Designing a nanobody against the heme-degrading monooxygenase HmoA

The target is HmoA from Thermosporothrix, possibly a single domain of the protein: MFIMQASFEVARQFEDRMQAKYRKDREAIKEAEGNIAYECWRREHDTTVEYVFVSKWEQEADFKKWISRDAHKQEHREQIQRRRAGEDDGFSVKKVLHSFELFV

The starting nanobody, numbered sequentially along its chain rather than by an antibody scheme: QVQLVESGGGLVQAGGSLRLSCAASGNDIIVYIMGWYRQTPGSQRELVATILLMRGGSAGNTNYVDSVKGRFTISGDNAKNTVYLQMSSLKPEDTAVYYCNLDDYYGGDFKPEDYWGQGTQVTVSS

Computed backbone of the complex, before any changes:
């Protein structure tokens, strides 16, 4: 079992972006081969909110297939192009990623 | 802090071959895409080929622009954070500056970050 834990901490004014990502991905992941579980954890800090997306997979390869899907690649490229064109709106995120194996 | 070092560019006759290399140093990113883009004067950088990489894992999916499929092959060495572009059956229209890119991919939906090399010139004479 492969586990990805992805933490994103954002200013409170950008919280809706985290929630929108969760709602979109929880529907799309239902059709992802090898997905065992998908959940999102939330906590508040003084001036920020943290969202932790946890996905569990039968194999690492299933996770790689999930993040390599064409729609995700295209969305990612478009966001890079907007950032390079100076079209961001002050959005900032603290990102921490960890991968795990299930210890039995 | 990520630095990319490119090598392998040069002058070659049409129909010839070159192998580009890109080594990443200072890379602590767990899930990333490395790849090659090319640019001619007056144009935007165009995707050539990419490969998904995970630190401590195996190399993942590759992607190619249609114009290079069957002629170019991207490969990666995860242990060395290095990718290679084997270019074969080169054509004059492949003449460009080739840039290596390392892209902090997972979680980039919100604020993607990427890194670029200085570029290497590939010139294909007719």
């Amino acid at each position: 079992m492969f586990i990805m834990q992805a933490s994103f901490e954002v200013a409170r004014q950008f919280e809706d972006r985290m929630q929108a990502k969760y709602r979109k991905d929880r529907e799309a992941i239902k059709e992802a081969e090898g997905n065992i579980a998908y959940e999102c954890w939330r906590r508040e800090h003084d001036t920020t909110v943290e969202y932790v997306f946890v996905s569990k997979w039968e194999q690492e390869a299933d996770f790689k297939k999930w993040i390599s899907r064409d729609a995700h690649k295209q969305e990612h490229r478009e966001q890079i192009q907007r950032r390079r064109a100076g079209e961001d709106d002050g959005f900032s995120v603290k990102k921490v990623l960890h991968s795990f194996e299930l210890f039995v | 802090q990520v630095q990319l070092v490119e090598s392998g560019g040069g002058l070659v006759q049409a129909g010839g071959s070159l192998r580009l290399s890109c080594a990443a140093s200072g890379n602590d990113i767990i899930v990333y895409i490395m790849g090659w883009y090319r640019q001619t004067p007056g144009s935007q950088r165009e995707l050539v080929a990419t490969i998904l990489l995970m630190r401590g894992g195996s190399a993942g999916n590759t992607n190619y622009v249609d114009s290079v499929k069957g002629r170019f092959t991207i490969s990666g060495d995860n242990a060395k954070n290095t990718v290679y572009l084997q270019m074969s059956s080169l054509k004059p229209e492949d003449t460009a500056v080739y840039y290596c890119n390392l892209d902090d991919y997972y979680g980039g939906d919100f604020k993607p970050e990427d890194y670029w090399g200085q570029g290497t010139q590939v010139t294909v004479s007719s």

Nothing here has been measured, and every structure and effect on binding is a computed prediction.

We begin with M54R/D114Y in the binder, and predicted affinity decreases. The pair puts a positive charge in place of a methionine in CDR2 and an aromatic ring in place of an acid in CDR3. Neither the start nor the variant has a reliable placement on the target, so we cannot trace the loss to a contact or divide it between the mutations. The starting sequence remains the incumbent, our best design so far.

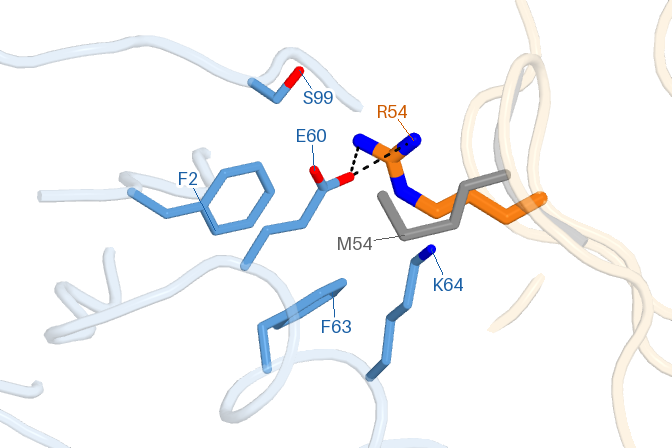
M54R near target residues F2, E60, F63, K64 and S99, with the old side chain in gray, the new one in orange and the target's residues in blue. Each close-up shows one of several predicted models, with close polar atoms joined by dashes; the text counts only contacts that most of the models share.

With D114N, predicted affinity is essentially unchanged. This CDR3 mutation removes a negative charge while preserving the side chain's size. The binding mode is still uncertain, and we keep the aspartate.

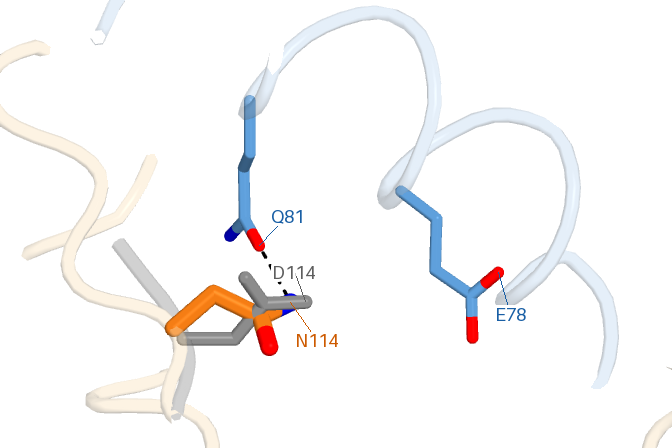
D114N with target residues E78 and Q81, the old binder overlaid on the new pose.

L52Y is expected to be a weaker binder than the incumbent. It exchanges a leucine in CDR2 for a larger ring bearing a hydroxyl. The extra bulk may be hard to accommodate, but without a dependable structure that is only a guess, and the leucine stays.

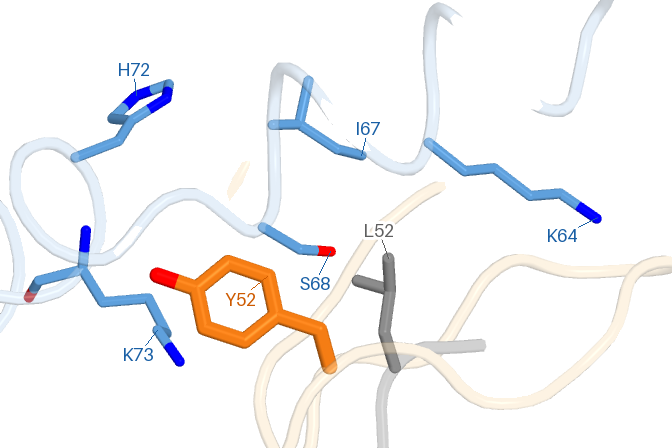
L52Y beside target residues K64, I67, S68, H72 and K73.

Returning to CDR3, Y105S leaves predicted affinity about where it was. Going from tyrosine to serine strips away the ring and retains a hydroxyl on a much shorter side chain. The model still cannot settle on a complex, so this tells us little about what the ring could contribute.

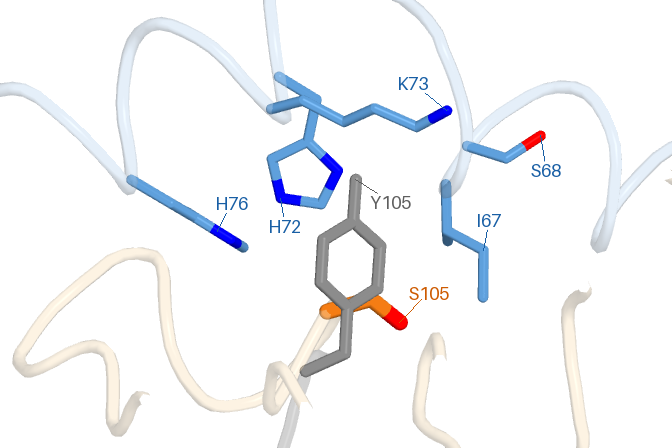
Y105S with target residues I67, S68, H72, K73 and H76.

Y105R, at the same position, brings no appreciable predicted gain or loss. A long, positively charged side chain does no more to define the binding mode than the small polar one did, and the incumbent keeps its tyrosine.

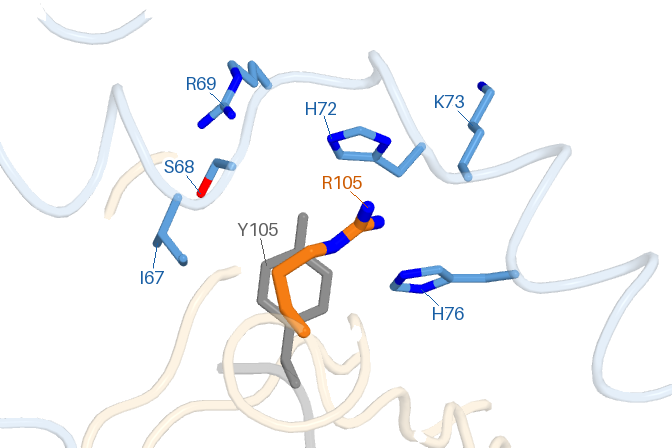
Y105R among target residues I67, S68, R69, H72, K73 and H76.

For G108P, predicted affinity is lower. Glycine allows backbone angles that proline forbids, so the mutation might restrict a shape that CDR3 needs. We have no trustworthy contacts to check this against, and the glycine is retained.

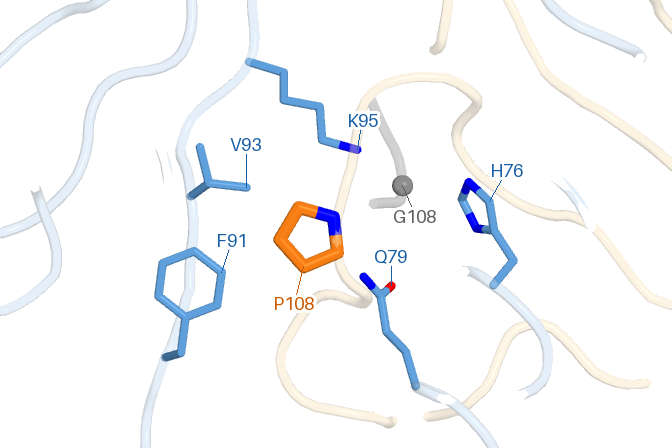
G108P and target residues H76, Q79, F91, V93 and K95.

The combination Y105E/E113T gives a predicted loss. It adds an acid at one point in CDR3 and removes one at another. With the placement unresolved and neither mutation tested alone, we cannot say which is responsible. The incumbent is still the starting sequence.

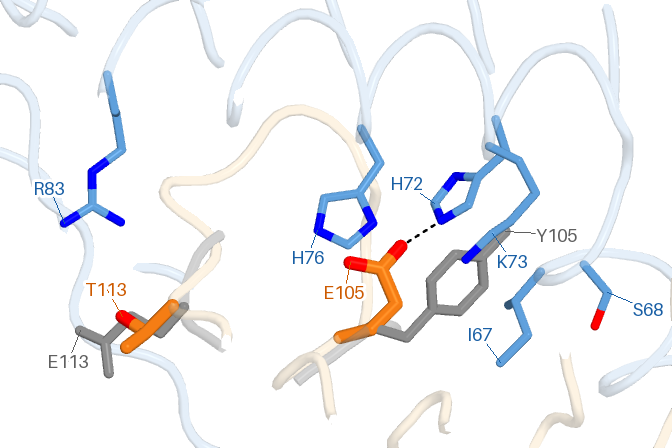
Y105E/E113T with target residues I67, S68, H72, K73, H76 and R83.

With I30E/K111Q, the modelled interface improves, and we now have a pose we can interpret. In CDR1, the binder's E30 lies against target L97 and hydrogen-bonds to target S99. In CDR3, Q111 rests on target V93 and forms a hydrogen bond with its backbone. Both new side chains therefore reach the target's C-terminal strand region, where their polar tips may help fix the nanobody's position. Because they arrive together, neither can claim the gain alone. Both are carried forward in the new incumbent.

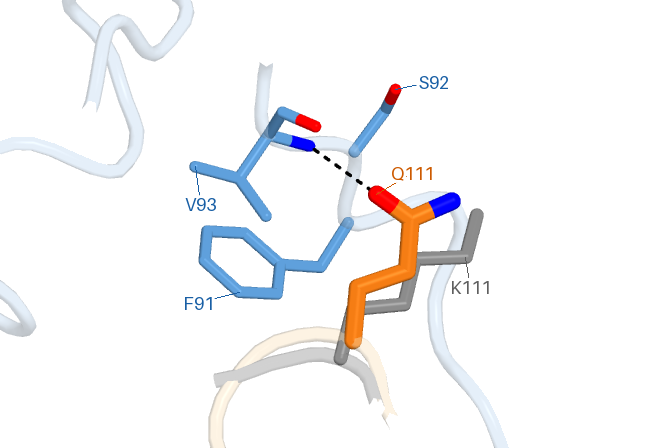
K111Q next to target residues F91, S92 and V93.

On that background we make D103E, and predicted affinity increases sharply. The aspartate in CDR3 touches and hydrogen-bonds to target H76. Glutamate keeps that hydrogen bond and adds salt bridges to R77 and R84 on the same target helix. The charge is identical, so the likely explanation is reach: an extra methylene brings the carboxylate within range of the arginines. Elsewhere, binder E30 gains contact with target H98, binder D109 settles against target K21, and binder Q111 hydrogen-bonds to the backbone of target F91. This design becomes the incumbent.

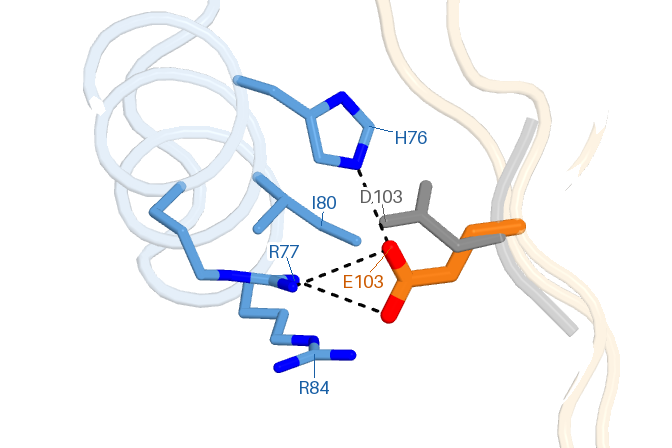
D103E facing target residues H76, R77, I80 and R84.

Next comes D109W, for which predicted affinity decreases. In the incumbent, this CDR3 aspartate makes a salt bridge with target K21 and a hydrogen bond with target H72, while its backbone bonds to target Q79. Tryptophan touches the target's K21, H72, E75 and H76 but preserves none of those polar interactions. The binder also loses the bridge from E103 to target R84 and the backbone hydrogen bonds from G107 and Q111 to target K95. A broader contact surface apparently cannot replace a well-placed charge, so D109 stays.

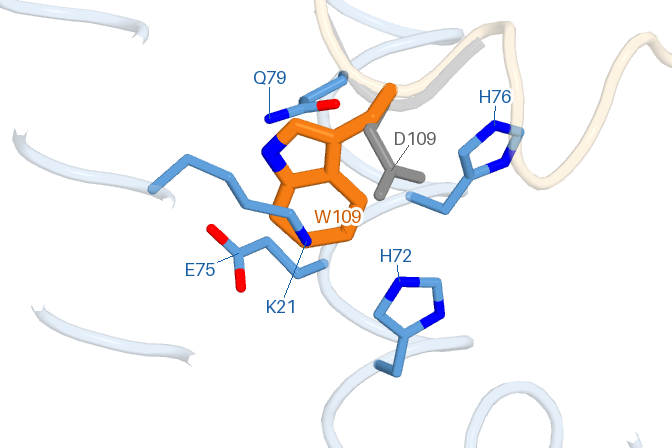
D109W with target residues K21, H72, E75, H76 and Q79.

P112E is expected to be a much weaker binder. The CDR3 proline sits against target Q79 and I80, and its backbone hydrogen-bonds to target R83. Glutamate only grazes I80, and the nanobody shifts. New contacts appear from binder V31 to target L97 and from framework Y37 to target R77, but binder E30 lets go of target H98 and S99, and binder E103 loses target R84. Proline probably supplies both a snug fit and a rigid backbone. Nearby arginines are evidently not enough to make an acid useful, and we keep the proline.

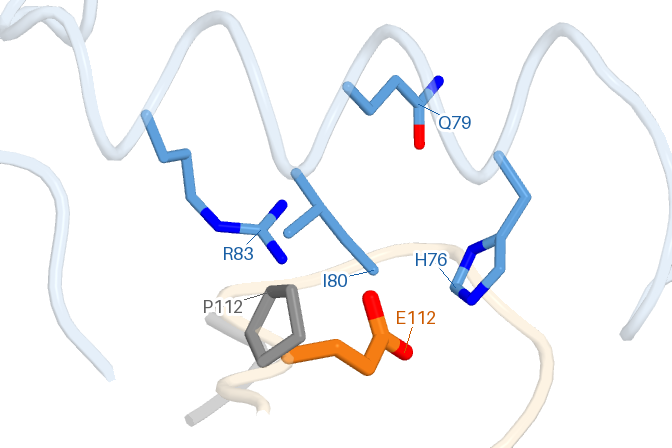
P112E alongside target residues H76, Q79, I80 and R83.

F110I produces a predicted loss. The phenylalanine in CDR3 occupies a largely hydrophobic pocket formed by the target's F8, M18, K21, F53 and F91. Isoleucine reaches V93 there but gives up F8 and F53, suggesting that it cannot fill the space as the ring does. Binder P112 and D114 pick up contacts with target H76 and R84, respectively, while the E103 bridge to target R84 and the G107 bond to target K95 disappear. The incumbent is unchanged.

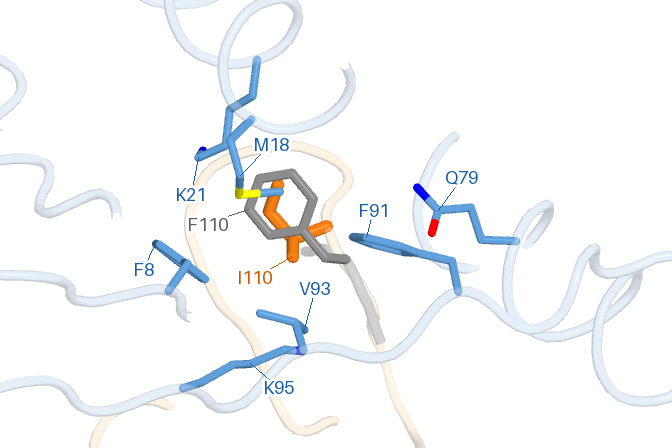
F110I among target residues F8, M18, K21, Q79, F91, V93 and K95.

For D114E, predicted affinity is higher. The aspartate already touches target I80 and forms a salt bridge with target R84. Glutamate preserves both and also lays its longer side chain against R84, while binder Q111 and P112 come into contact with target R83. The added length seems to let this stretch of CDR3 fit the helix more closely. Removing the charge here made little difference earlier, but that was before there was a defined pose. E114 joins the incumbent.

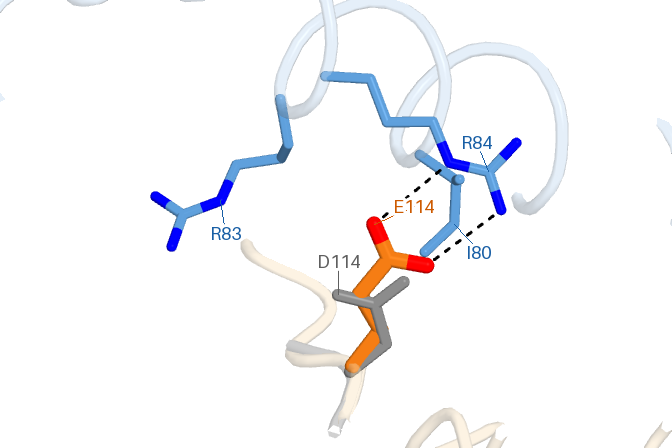
D114E with target residues I80, R83 and R84.

With F110L, the modelled interface deteriorates markedly. Leucine still touches the target's F8, M18, K21 and F91 but, like isoleucine, misses F53. Binder Y105 also loses its hydrogen bond to target H72, Y106 loses contact with that histidine, and E30 comes away from target H98. The pocket contacts alone do not explain why this loss is so large. Still, both aliphatic replacements suggest that the site favors the reach and flat shape of phenylalanine, which we retain.

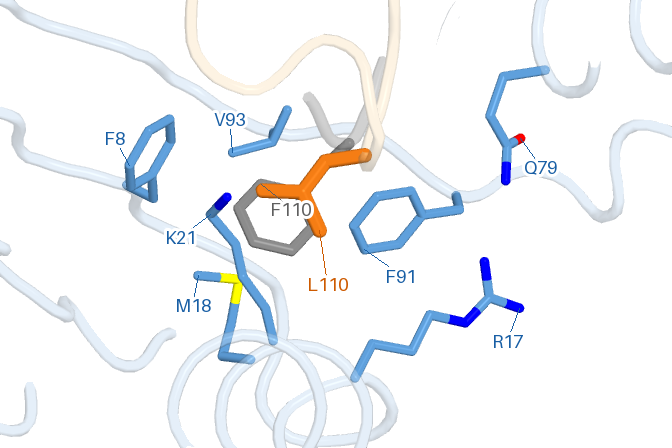
F110L among target residues F8, R17, M18, K21, Q79, F91 and V93.

D109R reverses a charge, and predicted affinity decreases. Arginine finds a salt bridge with target D25 and touches target F8, but it puts a positive charge beside target K21, the aspartate's former partner, and drops the hydrogen bond to target H72. Binder E113 gains a bridge to target R83, while binder Y37 loses its hydrogen bond to target R84. Taken with the tryptophan result, this points to a preference for a small acid that can engage both K21 and H72. The incumbent stands.

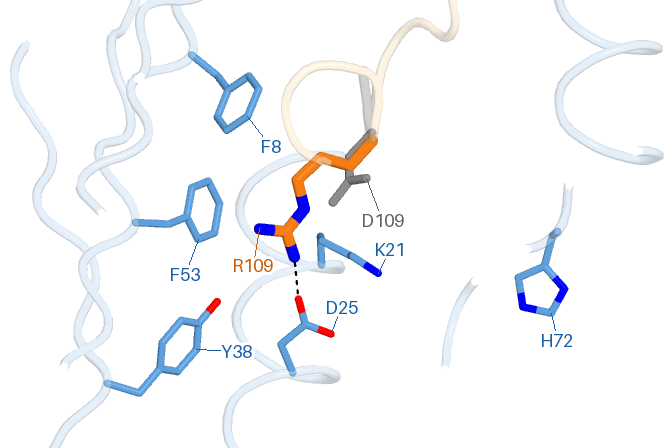
D109R with target residues F8, K21, D25, Y38, F53 and H72.

The double mutation M54F/E114W brings a large predicted loss. In CDR2, methionine contacts the target's F2, E60, F63 and K64, whereas phenylalanine gives up F2 and E60 and picks up I67. In CDR3, tryptophan still touches target I80 and R84 but cannot form the salt bridge. The nanobody moves, making new contacts around target A71 and H72, while binder E30 loses target H98 and S99 and binder Y37 loses target R84. Poor fit of either ring or the missing charge could be responsible, and we cannot separate them. Neither mutation is kept.

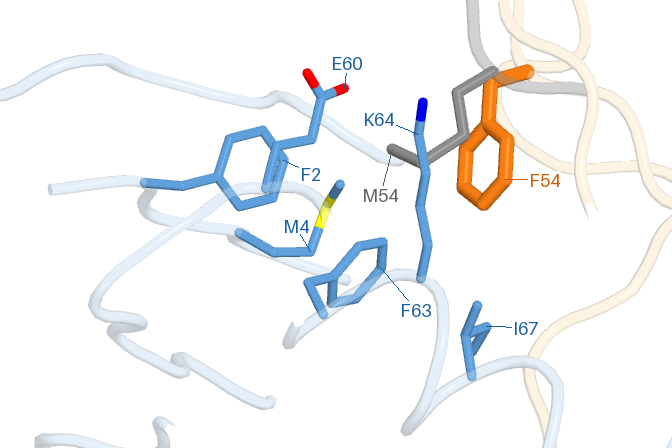
M54F beside target residues F2, M4, E60, F63, K64 and I67.

The best design overall is thus I30E/D103E/K111Q/D114E. It is expected to be a much stronger binder than the start, although confidence in its modelled interface is only moderate.

Its sequence is: QVQLVESGGGLVQAGGSLRLSCAASGNDIEVYIMGWYRQTPGSQRELVATILLMRGGSAGNTNYVDSVKGRFTISGDNAKNTVYLQMSSLKPEDTAVYYCNLEDYYGGDFQPEEYWGQGTQVTVSS

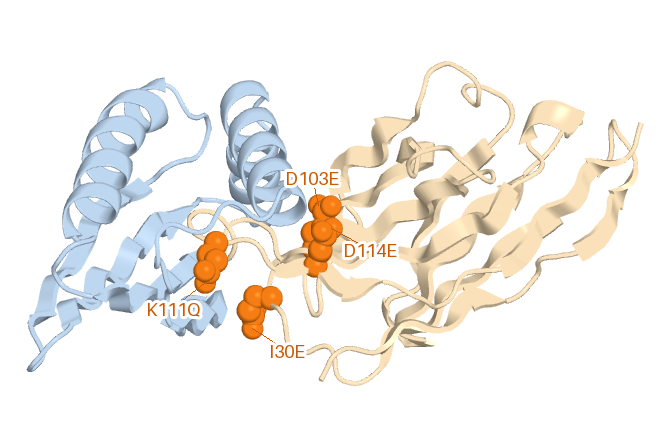
The whole final complex, with the target in pale blue, the binder in pale orange and the side chains that differ from the start as orange spheres.

So what does this target want? The predictions favor an interface carried mainly by CDR3, with acids matched to the target's basic residues: glutamate at binder position 103 for R77 and R84, glutamate at 114 for R84, and aspartate at 109 for K21 and H72. They favor phenylalanine at 110 for the pocket lined by target F8 and F53, and proline at 112 against target Q79 and I80. Polar E30 and Q111, supported only as a pair, hold the target's C-terminal strand region. Binder M54, Y105 and Y106 cover the surface around target F63, I67 and H72, though their individual contributions in this pose are untested. The predictions argue against an aliphatic residue at 110, a bulky or positive one at 109, glutamate at 112, and large rings introduced together at 54 and 114.